# Fitting a minibinder to the strands and loops of desulfoferrodoxin

This site on desulfoferrodoxin from Bacillota posed a mixed chemical problem. Exposed backbone groups and acidic side chains lay among valines and other nonpolar residues, so a binder had to cover greasy surface while replacing the hydrogen bonds that nearby polar groups made with water. All structures and binding outcomes described here were computed, not measured.

Target sequence: MKLLKCPICGNVVEVVEDHGVPVMCCGKPMVEIKAGEVDAAVEKHVPVVKLESDYLVVTVGEVLHPMTAEHLISNIWVEFSDGSAMKVTLTAEDEPIAKFDVANKKGKATVYEYCNLHGLWKTEIDL

Starting 70-residue binder: QMVWRGYFYVKRRRDGKDYYIFYYRESVVDKNGEVSYKYYRVAEVEDNPDAEEPIAEAEAEARRFARRQQ

Modelled complex:
Amino acid sequence: MKLLKCPICGNVVEVVEDHGVPVMCCGKPMVEIKAGEVDAAVEKHVPVVKLESDYLVVTVGEVLHPMTAEHLISNIWVEFSDGSAMKVTLTAEDEPIAKFDVANKKGKATVYEYCNLHGLWKTEIDL
Amino acid sequence: QMVWRGYFYVKRRRDGKDYYIFYYRESVVDKNGEVSYKYYRVAEVEDNPDAEEPIAEAEAEARRFARRQQ
Repeated sequence: MKLLKCPICGNVVEVVEDHGVPVMCCGKPMVEIKAGEVDAAVEKHVPVVKLESDYLVVTVGEVLHPMTAEHLISNIWVEFSDGSAMKVTLTAEDEPIAKFDVANKKGKATVYEYCNLHGLWKTEIDL
Repeated sequence: QMVWRGYFYVKRRRDGKDYYIFYYRESVVDKNGEVSYKYYRVAEVEDNPDAEEPIAEAEAEARRFARRQQ
């Protein structure tokens, strides 16, 4: 998965098909954001998981991340080895928790979260 | 007792250079259903901006190193 962020307005976009040309926003090239590059607390940002029946429960993180309008986990998602993905969009009224039906998913999966202040974070797991 | 393992890395700056630090995390569920987490620092690799895929190369090296430690 490849995400770009506008350094001016904060738009975050996913590159679905990349042909190597810079994507422009606010008159400037968007910047690729990569997981784990912002220096912040690992215990609050790296997602943790558990399996409840056939649901993968994702919580951000070991120490629960704050959820306010100014500072929140806005998205949690998972990419599966079969090429499928699932995503939940969160608001400040939510807990930083998502549940995914993984009954028919196997192999490596990558769990992501996006924090509006502290960037992209991920962990890789085996199902 | 169930153990879940997750792999992740972070990029940190030290002495004007960037480093990738690779972790794995064990999540252990005890007999009472309480979850605890343990983080293992398995590798640290200096970022090579001239490499075509520096993260993928560093990740592969770290996974090989971690297997040799087990």

The binder's first strand paired with the backbone of target Glu124 and reached the target loop around Gly36. Two more strands and a helix completed its binding face. Each candidate was made from the working design, the best binder up to that point, and compared with it. Residues belong to the binder unless marked as the target's.

## The first and third strands

Predicted binding was examined for Gly6 to His with Tyr9 to Glu, and the result was a loss relative to the working design. Gly6 had lain just within reach of target residues 123 to 125, while Tyr9 rested against target Lys122. No reliable complex emerged, so crowding by histidine and loss of the aromatic ring remained only possible causes.

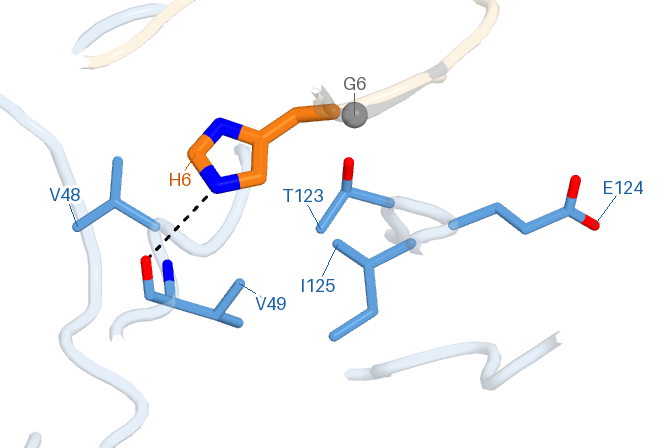
Gly6 to His near target Thr123, Glu124 and Ile125, with the old residue gray, the new one orange and the target's residues blue. Here and below, any dashes link polar atoms that lie close in one sampled model; only those that persist from model to model count as bonds in the text.

With Trp4 to Ile and Lys11 to Tyr, recognition of the target was predicted to deteriorate. Trp4 had covered target Val49 and Leu51, and Lys11 had paired with the backbone of target Gly36 while touching Glu37. Isoleucine offers less nonpolar surface than tryptophan, but this candidate's placement was too uncertain to check that explanation.

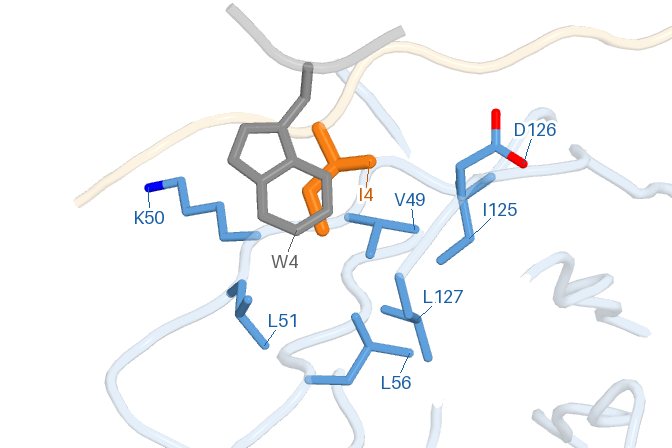
Trp4 to Ile beside target Val49, Lys50 and Leu51.

In the computational screen, Tyr37 to Ala with Tyr39 to Arg was predicted to weaken binding. On the third strand, Tyr37 had leaned on target Val48 and Glu62, and Tyr39 had hydrogen-bonded to the same glutamate. Alanine presumably gave up that packing, although no dependable model showed the new contacts and either mutation could have been responsible.

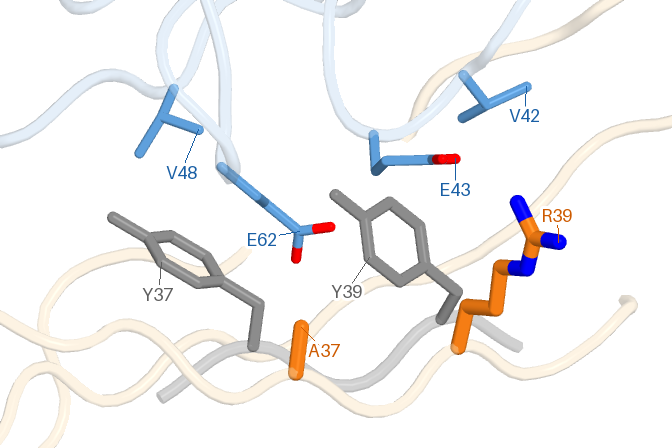
Tyr37 to Ala and Tyr39 to Arg near target Val42, Val48 and Glu62.

For Tyr7 to Lys with Tyr39 to Gln, the computed result was near parity, and the starting binder remained the working design. Lys7 preserved the backbone hydrogen bonds to target Thr123 and Glu124 and added a salt bridge to the latter. Gln39, however, lost the bond to target Glu62. Arg63 also lost its salt bridge to target Glu124, and Arg25 its bond to target Pro47. The gains and losses may have cancelled.

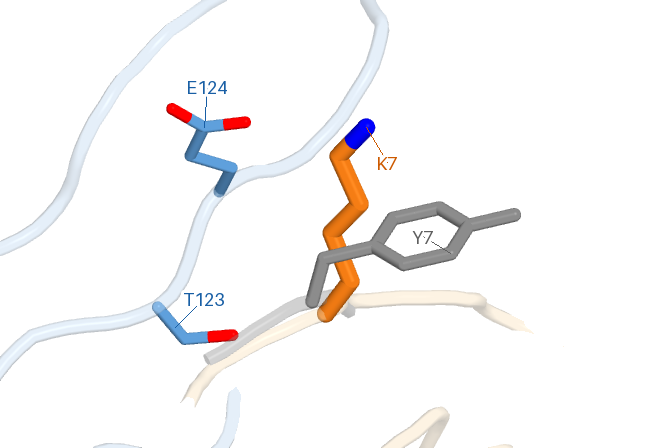
Tyr7 to Lys beside target Thr123 and Glu124.

## The helix and the second and third strands

Once Arg67 to Tyr was made, recognition was predicted to improve greatly. The arginine, near the end of the helix, had made no lasting contact. Tyrosine lay against target Lys108, Glu124, Ile125 and Asp126 and hydrogen-bonded to the target backbone at Glu124 and Ile125. Elsewhere, Arg25 gained a bond to target Thr123, and Glu59 no longer sat close to the like-charged target Glu124. A broad ring with a polar tip probably suited this strand because it could cover surface and satisfy backbone groups together. The mutation was carried forward.

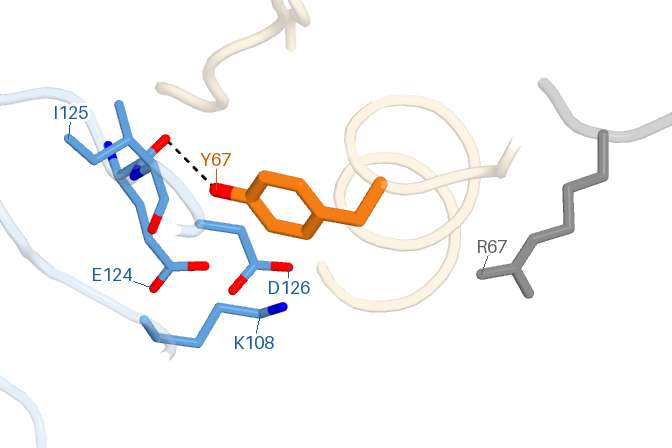
Arg67 to Tyr among target Lys108, Glu124, Ile125 and Asp126.

Tyr39 to Arg on its own was predicted to weaken binding sharply. The tyrosine had touched target Val42 and hydrogen-bonded to Glu62. Arginine might have seemed a natural partner for that glutamate, yet no convincing complex formed. Opposite charges were evidently not enough in this version of the binder.

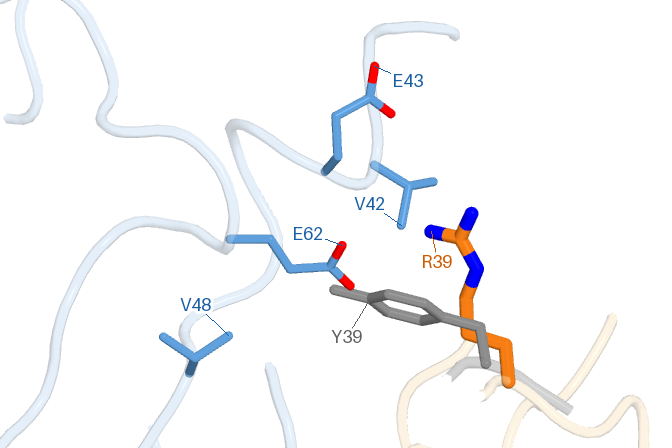
Tyr39 to Arg near target Val42, Glu43 and Glu62.

Modelled binding for Arg25 to Asn with Ser27 to Thr showed a large gain, and both mutations joined the working design. On the second strand, Ser27 had only grazed target Val49, whereas threonine packed against it and hydrogen-bonded to its backbone. Asn25 made little contact, giving up arginine's bonds to target Pro47 and Thr123, and Tyr39 lost its bond to target Glu62. Threonine's extra methyl group and preference for strands offered a plausible explanation, but neither mutation was tested alone.

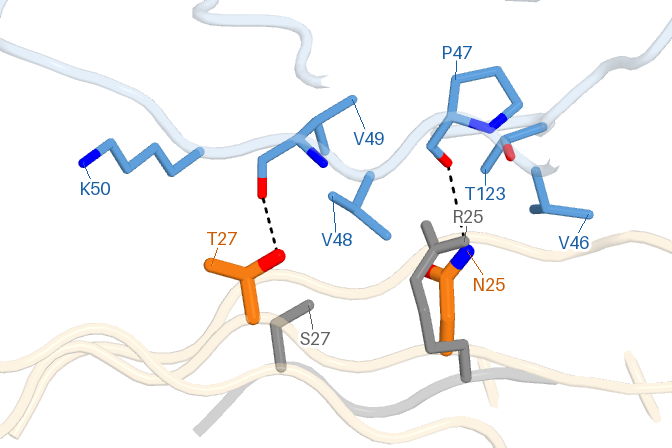
Arg25 to Asn and Ser27 to Thr along target Pro47, Val48 and Val49.

## The sheet against the target's valines

When Trp4 to Ile and Lys11 to Tyr were made in this working design, recognition was expected to deteriorate severely. Ile4 kept tryptophan's contacts with target Val49, Lys50 and Leu51 and added Ile125. Tyr11 kept the backbone bond to target Gly36 and reached Lys34. These local contacts did not explain the loss, though weaker packing elsewhere may have contributed: Tyr39 lost target Glu43 and Glu62, and Tyr67 lost target Lys108.

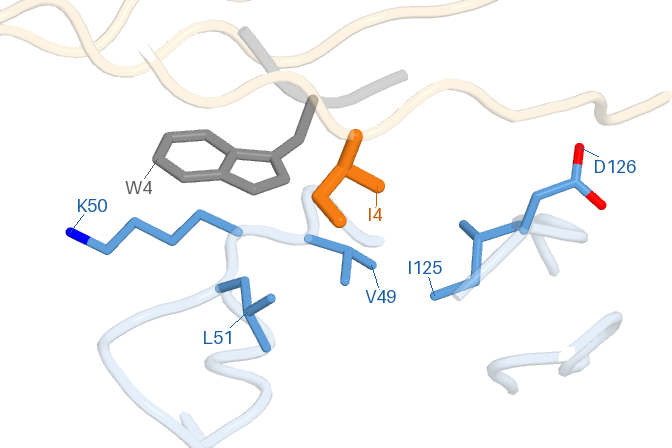
Trp4 to Ile with target Val49, Leu51 and Ile125.

The screen predicted much weaker binding for Gly6 to Ala with Tyr39 to Arg. Tyr39 had been resting on target Val42, Glu43 and Glu62, and Gly6 skimmed the target strand around Glu124. Even a methyl group may have been too much at position 6, but the candidate could not be placed reliably, and the arginine was also a suspect.

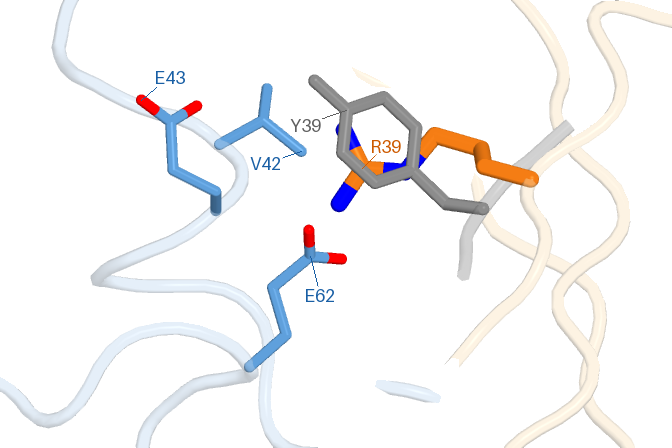
Tyr39 to Arg beside target Val42, Glu43 and Glu62.

For Tyr39 to Arg with Phe65 to Leu, predicted binding showed a gain over the working design, and both were kept. Arg39 retained tyrosine's contact with target Val42 and formed a salt bridge with Glu62. Neither phenylalanine nor leucine at helix position 65 touched the target consistently. Leucine may have adjusted the binder's internal packing, or the altered second strand may have accommodated the arginine. Given the earlier losses, the value of Arg39 appeared to depend on its surroundings.

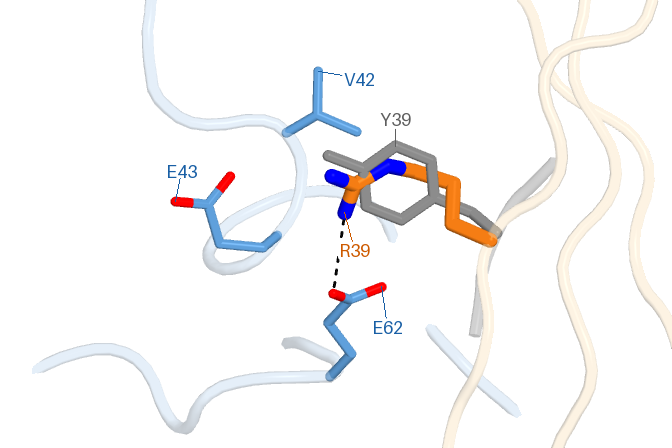
Tyr39 to Arg with target Val42, Glu43 and Glu62.

## The first strand and its neighbours

With Trp4 to Glu, recognition was predicted to fall steeply. Tryptophan had spread across target Val49, Lys50 and Leu51, and the mutant gave no trustworthy bound structure. Despite the nearby lysine, this patch probably needed nonpolar cover, which a short, charged side chain that is costly to strip of water could not provide.

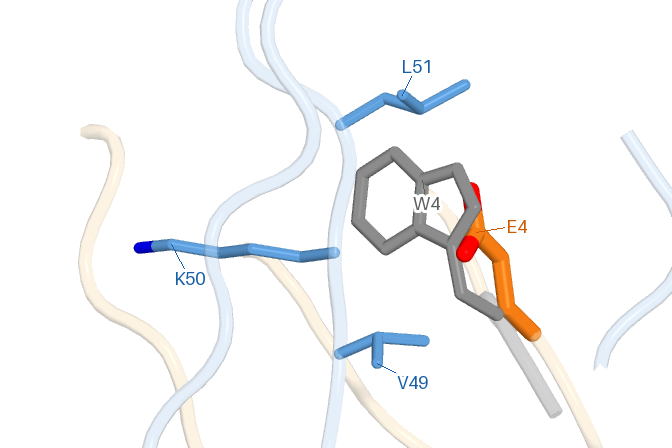
Trp4 to Glu near target Val49, Lys50 and Leu51.

Gly6 to Val with Arg63 to Leu was predicted to weaken binding greatly. Leucine could not preserve Arg63's salt bridge to target Glu124, and valine added bulk where glycine had lightly met the same target strand. The bound arrangement was unresolved. Crowding would fit all the replacements of Gly6, although each came with a second mutation.

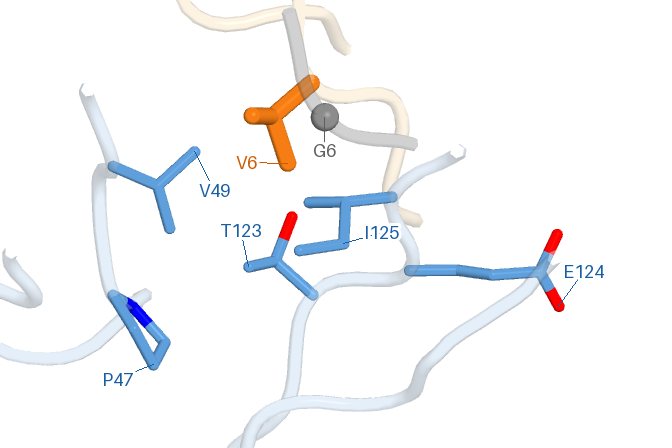
Gly6 to Val near target Val49, Thr123 and Ile125.

Computed binding for Phe8 to Trp with Asn25 to Ser showed a large loss. In the working design, Phe8 sat against target Val42 and Val46, and Asn25 by now hydrogen-bonded to the backbone of target Pro47. Tryptophan may have been too large or serine too short, but there was no credible complex to distinguish these ideas.

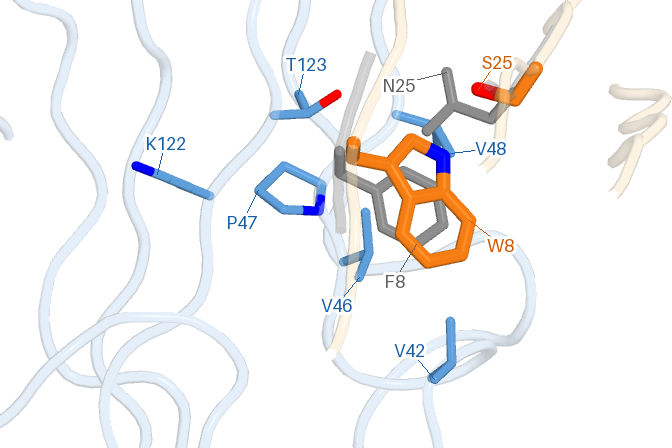
Phe8 to Trp and Asn25 to Ser near target Val42, Val46 and Pro47.

After Trp4 to Ile and Tyr67 to Arg, recognition was expected to be far poorer. The pair shrank the side chain facing target Val49 and Leu51 and removed the ring and hydroxyl that engaged target Glu124. The new contacts could not be established. Reversing the favorable mutation at position 67 probably accounted for at least part of the loss.

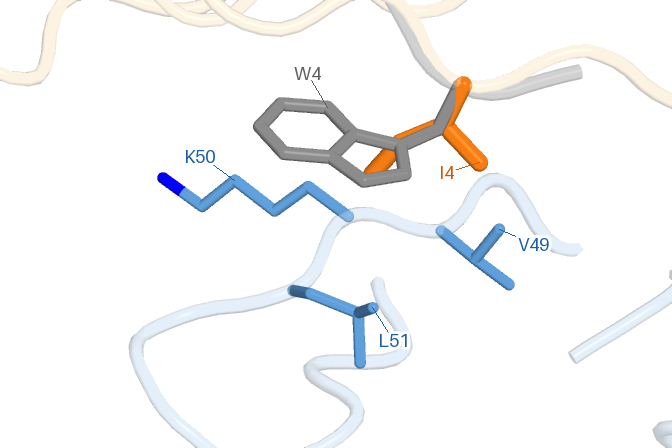
Trp4 to Ile facing target Val49, Lys50 and Leu51.

In the screen, Lys11 to Tyr with Asn25 to Arg was predicted to weaken binding markedly. Lys11 had lain against target Glu37 in an acidic loop, where its charge may have helped. Asn25 had bonded to target Pro47, but so had arginine in earlier designs. With no well-defined complex, the contacts left the cause open.

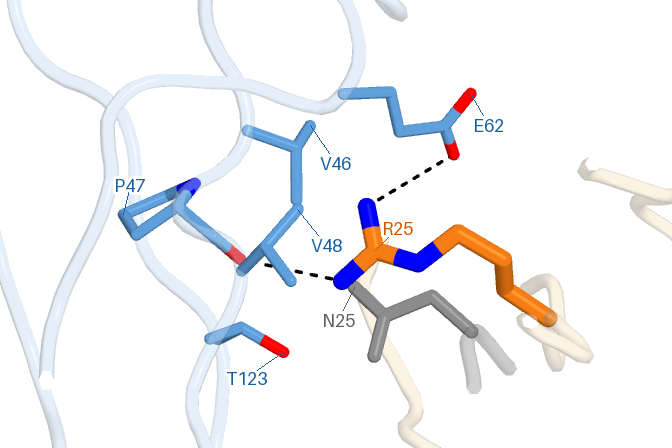
Asn25 to Arg near target Pro47, Val48 and Thr123.

For Phe8 to Glu, the modelled result was a large loss relative to the working design. The phenyl ring had covered target Val42 and Val46, and the mutant had no clear position on the target. The likely cost was replacing hydrophobic packing with a charge that valine side chains could not stabilize.

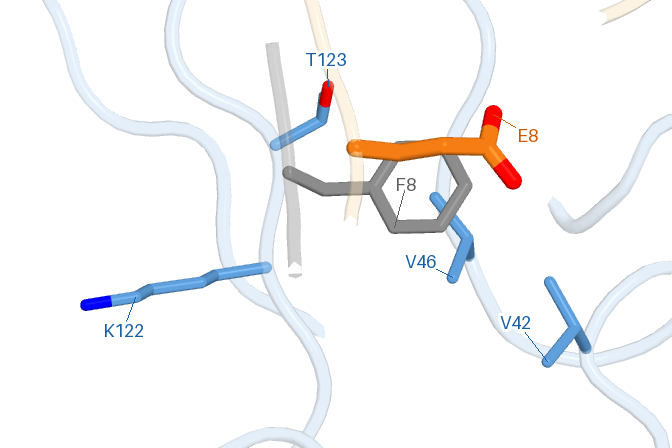
Phe8 to Glu beside target Val42 and Val46.

With Tyr9 to Pro, recognition was predicted to deteriorate sharply. Tyrosine had lain along target Lys122, and no reliable structure showed what replaced that contact. Proline lacks a backbone amide hydrogen and restricts backbone angles, so it may also have distorted the strand that carried much of the interface.

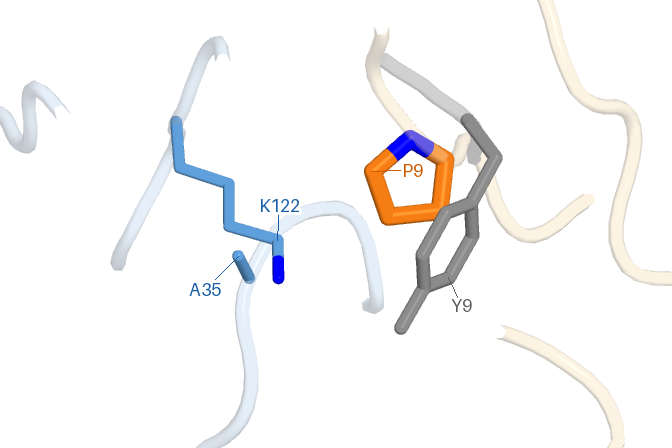
Tyr9 to Pro near target Ala35 and Lys122.

## The interface as a whole

The best design combined Arg25 to Asn, Ser27 to Thr, Tyr39 to Arg, Phe65 to Leu and Arg67 to Tyr. Its predicted binding was far better than that of the starting binder, and its interface was modelled with confidence.

Final sequence: QMVWRGYFYVKRRRDGKDYYIFYYNETVVDKNGEVSYKRYRVAEVEDNPDAEEPIAEAEAEARRLAYRQQ

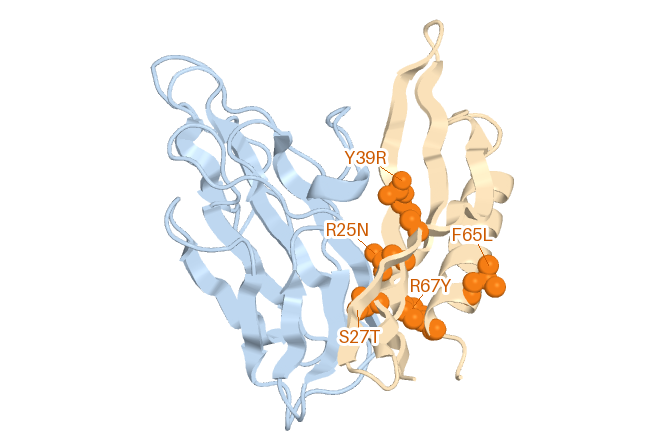
The whole final complex, with the target pale blue, the binder pale orange and side chains that differ from the start as orange spheres.

The predictions favored a regular first strand, with backbone bonds from positions 7 and 11 to target Glu124 and Gly36. Along it, they favored aromatic side chains: Trp4 over target Val49 and Leu51, Phe8 over target Val42 and Val46, and Tyr9 against target Lys122. Arg12, which was never varied, bonded to the target loop's backbone and paired with its Asp39.

Beyond that strand, the clearest preference was for tyrosine at position 67, supplying both packing and hydrogen bonds. Asn25 and Thr27 were favored as a pair of small polar residues facing target backbone. Tyr37 covered target Val48, while Arg63 and Arg39 met target Glu124 and Glu62 respectively, although Arg39 was favored only alongside Leu65 and the altered second strand.

The predictions argued against acidic residues at positions 4 and 8, proline at position 9 and, less certainly, anything larger than glycine at position 6.